A nanobody series against a SWIM zinc finger family protein

A tyrosine set between two prolines marks one loop of the site studied here, on a SWIM zinc finger family protein from an unclassified Endozoicomonas. All structures and binding outcomes were predicted by computation, and none was measured.

Target sequence: MHSLNPDLIDLFRAKTAQRGVDYFRRNKVISLELDDETGILSGQVKGSEGRVYLVDIELNPYPDDPAEDAVSGTCTCPIQFNCKHVCALMLRAEKHFGRGSN

Starting nanobody: QVQLQESGGGLVQAGGSLRLSCAASGTISIFSPMGWYRQAPGKERELVASILIGGFTYYADSVKGRFTISRDNAKNTVYLQMNSLKPEDTAVYYCAVYRGSIGGRRPPEYYWGQGTQVTVSS

Residues were numbered sequentially along each chain, without an antibody numbering scheme. All mutations were in the binder. Each mutant was built on and compared with the reference, the best design up to that point, beginning with the starting nanobody.

The first mutant had tyrosine in place of Ser29, leucine in place of Phe31 and isoleucine in place of Arg105. Ser29 had hydrogen-bonded to target Glu94, Phe31 had filled a hydrophobic pocket including target Leu8, Leu41, Leu59, Val71 and Met90, and Arg105 had lain against target Phe12 and Arg13. Carrying these mutations, the binder formed a far weaker predicted interaction. No reliable pose emerged, leaving the cause unresolved.

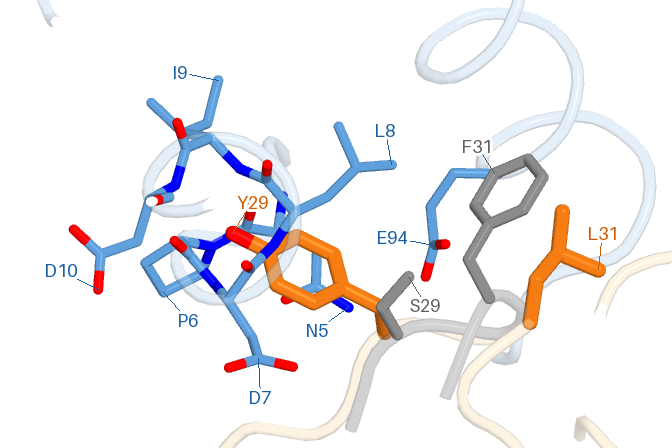
Leucine in place of Phe31 and tyrosine in place of Ser29, overlaid on the reference pose near target Leu8 and Glu94, with old side chains gray, new ones orange and target residues blue. Throughout, dashed lines are the polar contacts of just the one model drawn; only those that persist from model to model count as bonds in the text.

The next mutant had serine in place of Thr27, phenylalanine in place of Ile53 and arginine in place of Phe56. These had touched, respectively, target Asn5, Leu59 and a stretch including Asp36, Gly39 and Pro61. Following the mutations, predicted binding was enhanced, and this became the reference. Phe53 additionally reached target Leu34 and Phe97, the Ser27 backbone hydrogen-bonded to target Asn5, and Arg56 made only light contact. Wider hydrophobic coverage may have helped, although no mutation was tested alone.

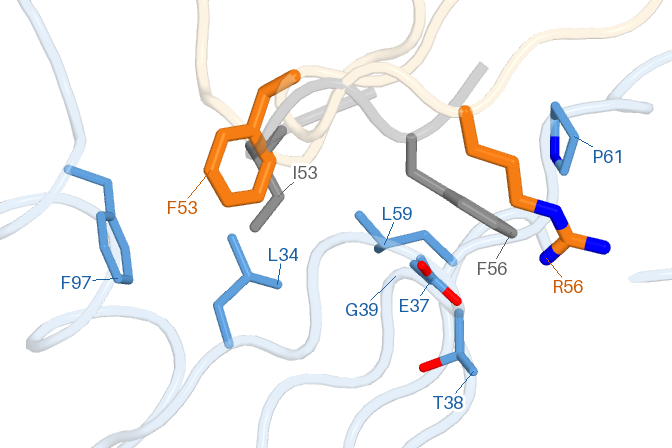
Arginine in place of Phe56 and phenylalanine in place of Ile53, with target Leu34, Leu59, Pro61 and Phe97.

Threonine was then put in place of Ser27, serine in place of Arg56 and leucine in place of Tyr98, giving up residues that met target Asn5, Pro61 and Ala70, respectively. The mutant's predicted engagement faded. All the replacements merely grazed the target, suggesting that the lost hydrogen bond and looser packing went uncompensated.

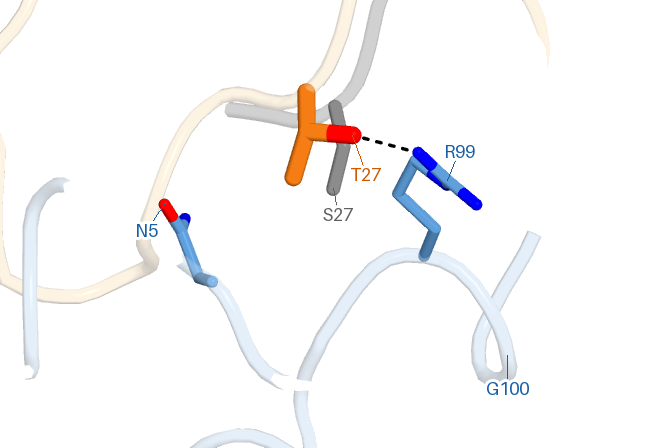
Threonine in place of Ser27, with target Asn5 and Arg99.

Another mutant had asparagine in place of Ile30, tyrosine in place of Phe31 and tyrosine in place of Arg99. Ile30 had rested on target Ala93, Glu94 and Phe97, Phe31 had occupied the pocket, and Arg99 had formed salt bridges with target Asp7 and Asp10. The mutant showed greatly reduced predicted binding. No pose could be assigned with confidence; polar groups on greasy surfaces and the lost charge pairing were both plausible causes.

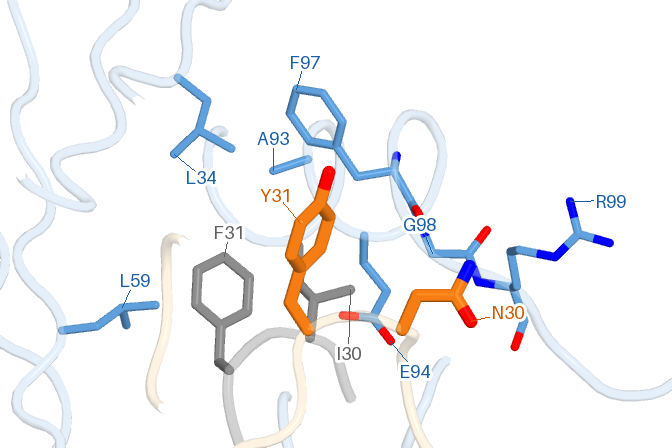
Tyrosine in place of Phe31 and asparagine in place of Ile30, overlaid on the reference pose near target Leu59, Glu94 and Phe97.

Valine in place of Ile28, threonine in place of Ser29 and proline in place of Phe31 altered a CDR1 segment that had brushed target Asn5, bonded to Glu94 and filled the pocket. With these mutations, the modelled interaction was far weaker. The pose was again uncertain, but proline, being small and restricting the backbone, probably could not stand in for the aromatic ring.

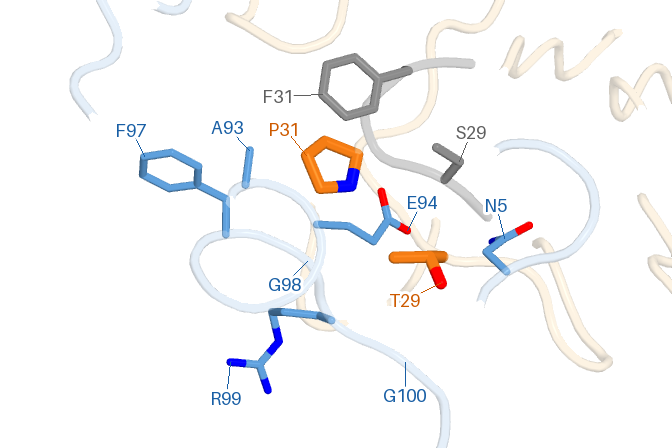
Proline in place of Phe31 and threonine in place of Ser29, overlaid on the reference pose near target Ala93, Glu94 and Phe97.

Methionine in place of Ser32 and isoleucine in place of Gly55 changed positions that had no consistent target contact in the reference. Predicted binding was enhanced, and both mutations were carried forward. Met32 lay against target Asp7, Ile55 covered target Leu34, and Arg56 settled onto target Gly39, Leu59 and Pro61. The added packing apparently outweighed some lost hydrogen bonds elsewhere.

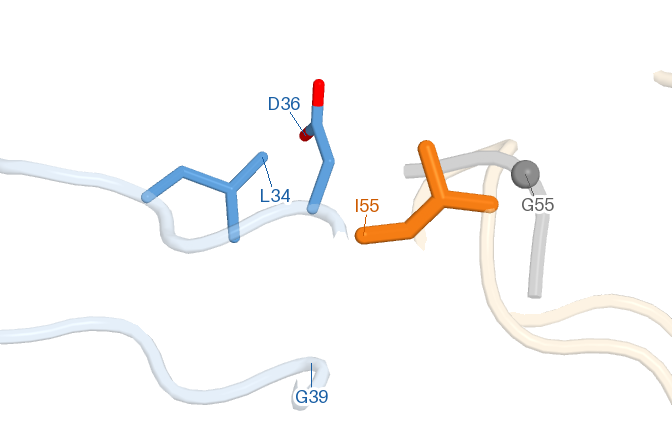
Isoleucine in place of Gly55, with target Leu34, Asp36 and Gly39.

The following mutant had arginine in place of both Ser29 and Phe31, and alanine in place of Gly103. The old residues had engaged target Glu94, the pocket and Asp69, respectively. Its computed engagement fell sharply. The binder adopted a different pose, with both arginines paired with target Glu58, probably in part because the hydrophobic pocket could not accommodate a charge.

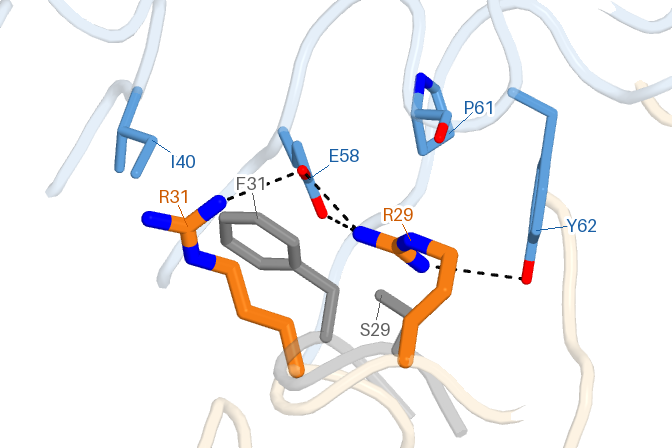
Arginine in place of Phe31 and Ser29, with the reference binder overlaid, near target Ile40, Glu58, Pro61 and Tyr62.

Isoleucine was next put in place of Leu52, which had packed against target Leu59 to Pro61 and Ala70, and alanine in place of Phe53, which had touched target Leu34, Leu41, Leu59 and Phe97. This mutant showed essentially unchanged predicted binding, and the reference was kept. Ile52 preserved most contacts, whereas Ala53 gave up nearly all. Small gains elsewhere may have compensated, but the ring at position 53 appeared dispensable in this setting.

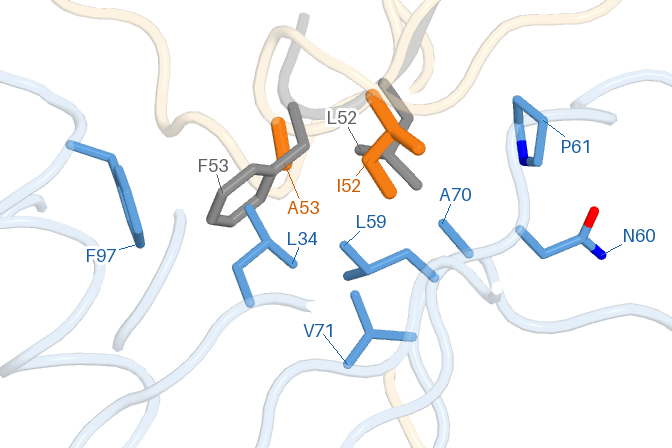
Isoleucine in place of Leu52 and alanine in place of Phe53, with target Leu34, Leu59, Pro61 and Phe97.

A further mutant had threonine in place of Ser27, a hydrogen-bond partner of target Asn5, and leucine in place of Ile102, which had sat among target Leu11, Phe12, Asn82 and Met90. Carrying this pair, the binder formed a stronger predicted interaction and became the reference. Leu102 also reached target Val71, and Gly103 gained a backbone hydrogen bond with target Leu11. Since Thr27 made little contact, a better fit of leucine in this hydrophobic patch was the likelier explanation.

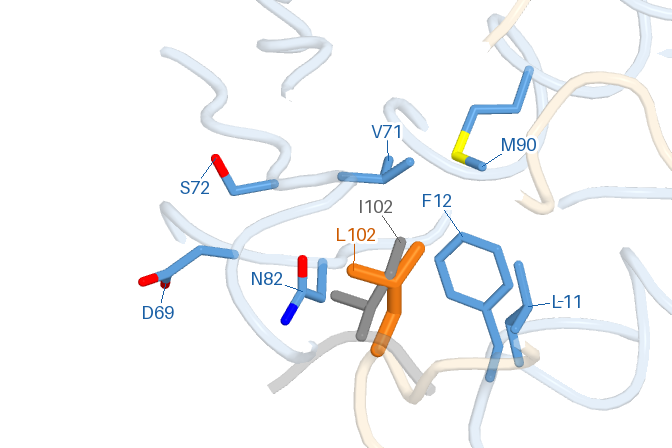
Leucine in place of Ile102, with target Leu11, Phe12, Val71, Asn82 and Met90.

Isoleucine in place of Leu52, lysine in place of Tyr58 and phenylalanine in place of Leu102 changed residues lying on target Leu59 and Val71, on Tyr62 and in the Leu11 patch, respectively. Following these mutations, predicted binding was reduced. Lys58 gained a salt bridge with target Asp64, but Ile52 lost target Val71 and Gly103 lost its backbone bond. The bulkier Phe102 may have unseated CDR3.

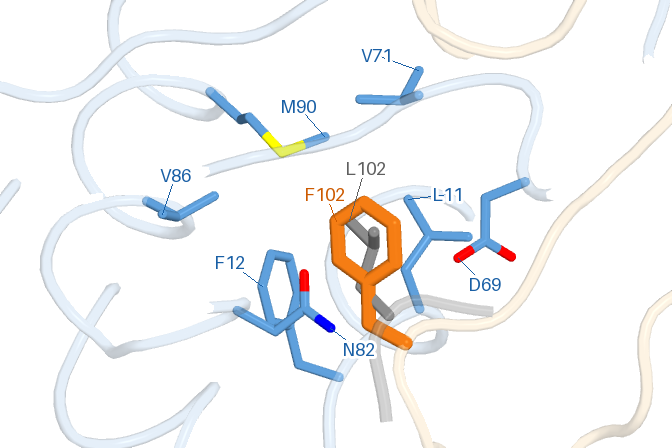
Phenylalanine in place of Leu102, with target Leu11, Phe12, Asp69 and Val71.

Lysine was put in place of Leu52, which had spanned target Leu59 to Pro61, Ala70 and Val71, and glutamate in place of Tyr98, which had covered target Ala70. The mutant's modelled engagement dropped steeply. Lys52 retained only target Leu59, Glu98 scarcely reached the target, and Ser50 lost its hydrogen bond to target Pro61. Charges probably suited this largely nonpolar surface poorly, especially glutamate near an acidic target loop.

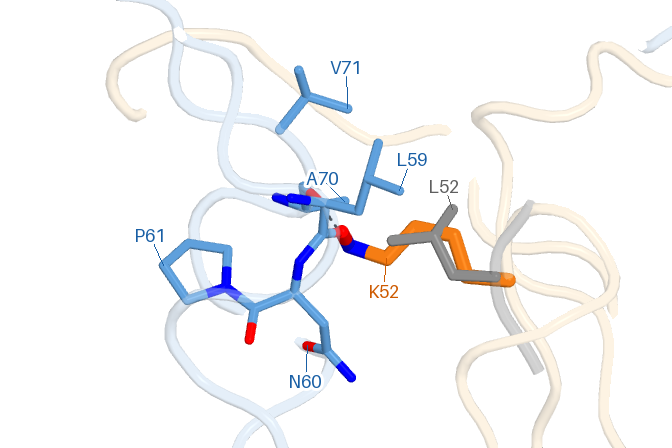
Lysine in place of Leu52, with target Leu59, Pro61, Ala70 and Val71.

Tryptophan in place of the pocket residue Phe31 was combined with arginine in place of Gly100, which had skimmed target Leu11. The mutant showed much poorer predicted binding. Arg100 paired with target Asp69, but Trp31 missed target Leu41, and Ser29 and Ile30 lost their hydrogen bonds to target Glu94. The larger ring may have displaced CDR1.

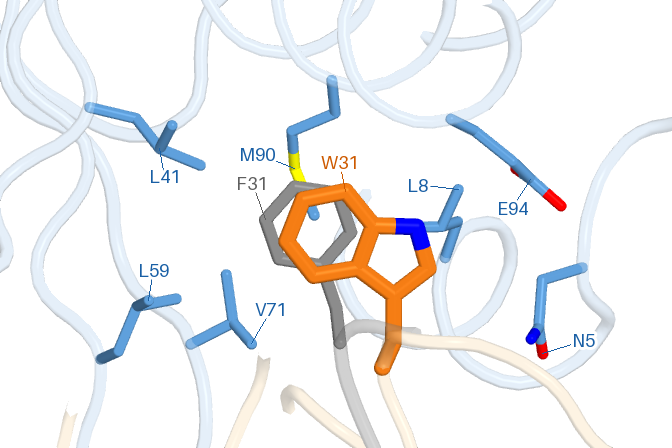
Tryptophan in place of Phe31, with target Leu8, Leu41, Met90 and Glu94.

The next mutant had phenylalanine in place of Arg56, lysine in place of Tyr58 and isoleucine in place of Leu102. The old residues had, respectively, bonded to the target's Leu59 backbone, packed against its Tyr62 and filled its Leu11 patch. The predicted interaction was weaker than that of the reference. Ile102 fell short of target Val71 and Met90, and Gly103 and Gly104 lost their backbone bonds to target Leu11, consistent with leucine fitting better. Phe56 lacked the hydrogen bond and Lys58 packed loosely, which may also have contributed.

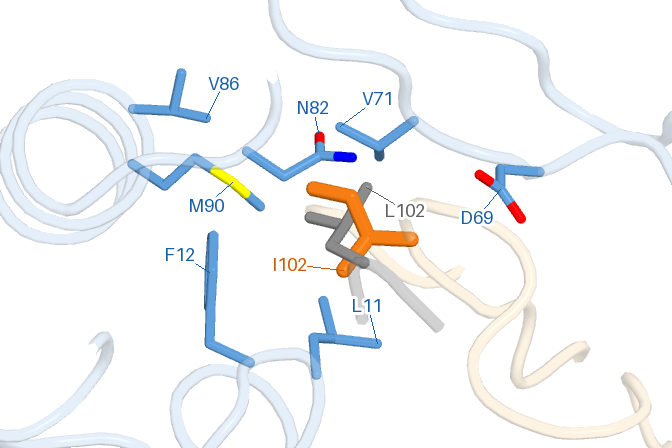
Isoleucine in place of Leu102, with target Leu11, Phe12, Val71 and Met90.

Tyrosine in place of Gly54, isoleucine in place of Ser101 and tyrosine in place of Leu102 followed. Gly54 had made no lasting contact, and Ser101 had grazed target Leu11 beside the well-packed Leu102. Computed binding was greatly reduced. Tyr54 reached target Phe97, while Ile101 took over the patch and Tyr102 moved toward target Asp69. This rearrangement cost backbone bonds to target Leu11, which the new packing apparently could not replace.

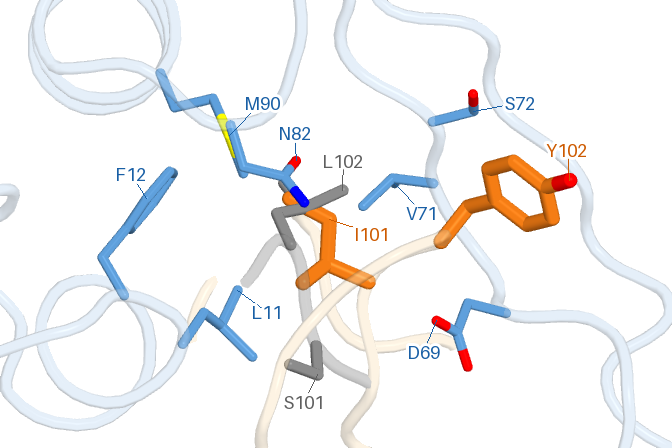
Tyrosine in place of Leu102 and isoleucine in place of Ser101, with the reference binder overlaid, near target Leu11, Phe12 and Asp69.

Threonine in place of Phe31 and phenylalanine in place of Leu102 changed the occupants of the pocket and the patch together. The mutant's predicted engagement weakened greatly. Phe102 stayed in the patch without leucine's backbone bond to target Leu11, and Thr31 failed to reach target Leu41, Leu59 or Met90. An underfilled pocket probably explained much of the loss.

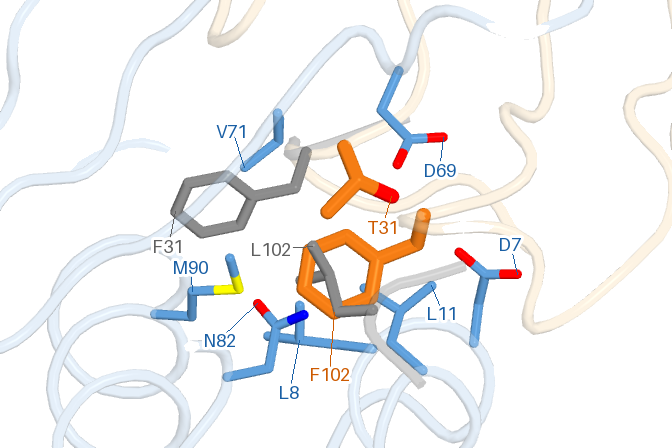
Phenylalanine in place of Leu102 and threonine in place of Phe31, with target Leu8, Leu11, Val71 and Met90.

Another mutant had valine in place of Phe31, in the pocket, and tryptophan in place of Tyr58, against target Tyr62. It showed far lower predicted binding. The pose shifted, with Trp58 adding target Pro61 but Val31 touching only target Asp7, Leu8 and Val71. Hydrophobicity without sufficient size seemed inadequate for the pocket.

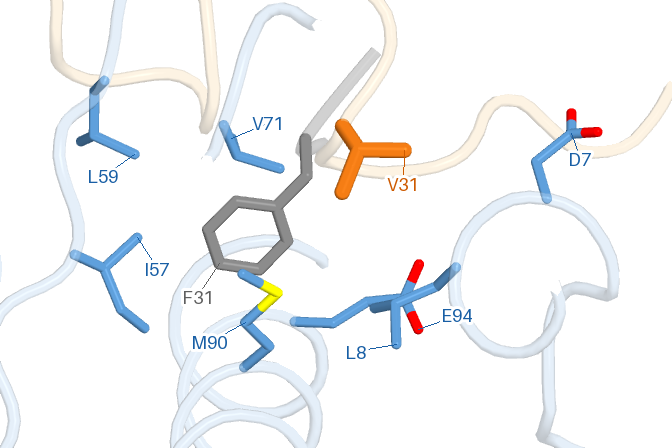
Valine in place of Phe31, with target Leu8, Leu59, Val71 and Met90.

Phenylalanine was put in place of Ile30, asparagine in place of Tyr58 and serine in place of Leu102, at positions facing target Glu94 and Phe97, Tyr62 and the Leu11 patch, respectively. So altered, the binder formed a much weaker modelled interaction. Phe30 and Asn58 stayed near their former partners, but Ser102 left most of the patch bare and the CDR3 backbone bonds to target Leu11 disappeared, the likeliest source of the decline.

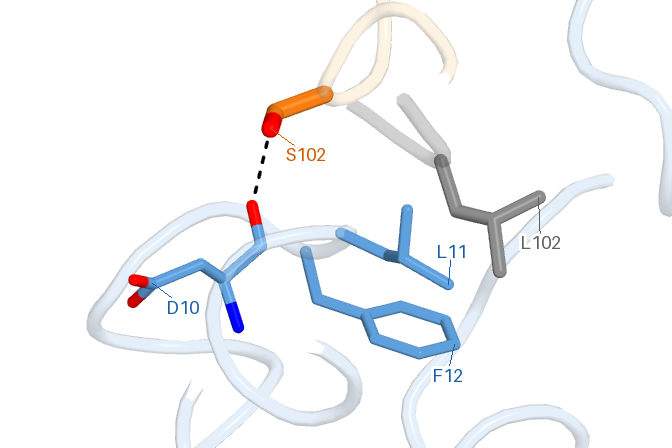
Serine in place of Leu102, with the reference binder overlaid, near target Asp10, Leu11 and Phe12.

Glycine in place of Ile30, which had packed against target Glu94 and Phe97, was paired with histidine in place of Gly100, which had lightly touched target Leu11. Predicted binding was strongly reduced. His100 added contacts with target Asp69, Ala70 and Val71, while Gly30 kept only the backbone bond to target Glu94. Lost packing and a more flexible CDR1 were plausible causes, although the histidine could not be excluded.

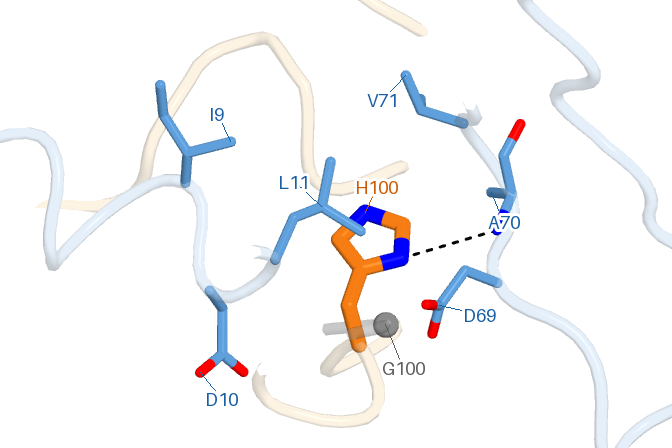
Histidine in place of Gly100, with target Leu11, Asp69, Ala70 and Val71.

Methionine in place of Phe31 and alanine in place of Arg56 changed the pocket residue and a partner of target Gly39, Leu59 and Pro61. The mutant's predicted engagement faded, though less than with other Phe31 replacements. Met31 kept target Leu8, Val71 and Met90, and Ala56 kept only target Pro61. A long nonpolar side chain probably substituted in part for the ring.

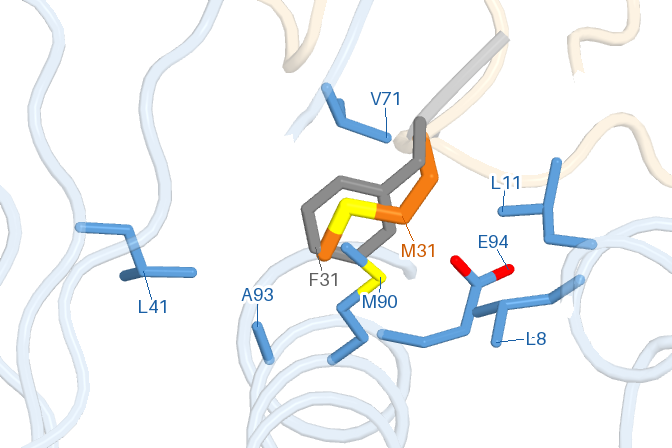
Methionine in place of Phe31, with target Leu8, Leu41, Val71 and Met90.

The best design overall carried methionine in place of Ser32, phenylalanine in place of Ile53, isoleucine in place of Gly55, arginine in place of Phe56 and leucine in place of Ile102, with position 27 back at threonine. Its interface was modelled with confidence, and its predicted binding far exceeded that of the starting nanobody.

Final nanobody: QVQLQESGGGLVQAGGSLRLSCAASGTISIFMPMGWYRQAPGKERELVASILFGIRTYYADSVKGRFTISRDNAKNTVYLQMNSLKPEDTAVYYCAVYRGSLGGRRPPEYYWGQGTQVTVSS

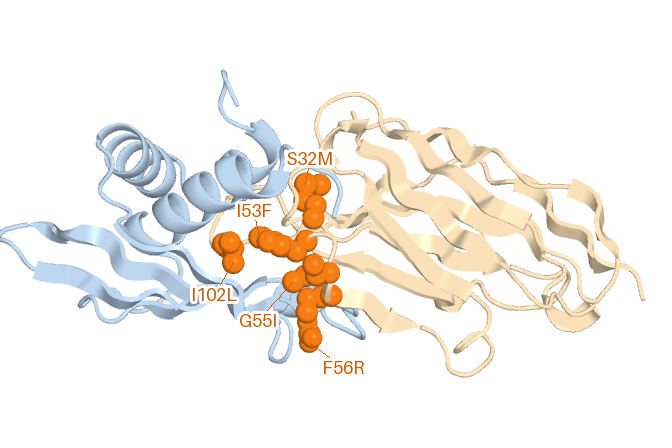
The final complex, with the target pale blue, the binder pale orange and side chains differing from the start as orange spheres.

The predictions favored an interface built on two hydrophobic anchors in the binder. Phe31 filled the target pocket around Leu8, Leu41, Leu59, Val71 and Met90, and every mutant replacing it fared worse, although each carried other mutations too. Leu102 fitted the target patch around Leu11 and Phe12, where it and the following glycines bonded to the target's Leu11 backbone.

Around these anchors, the models favored binder Ser29 and Ile30 against target Glu94, an aliphatic residue at binder position 52, and Tyr58 and Tyr98 against target Tyr62 and Ala70. Binder Met32 and Ile55 added peripheral packing, and Arg56 supplied a hydrogen bond, while position 53 was more forgiving. The predictions argued against shrinking, enlarging or adding polarity to either anchor, placing charges at binder positions 52 and 98, or trading close packing and backbone hydrogen bonds for new salt bridges.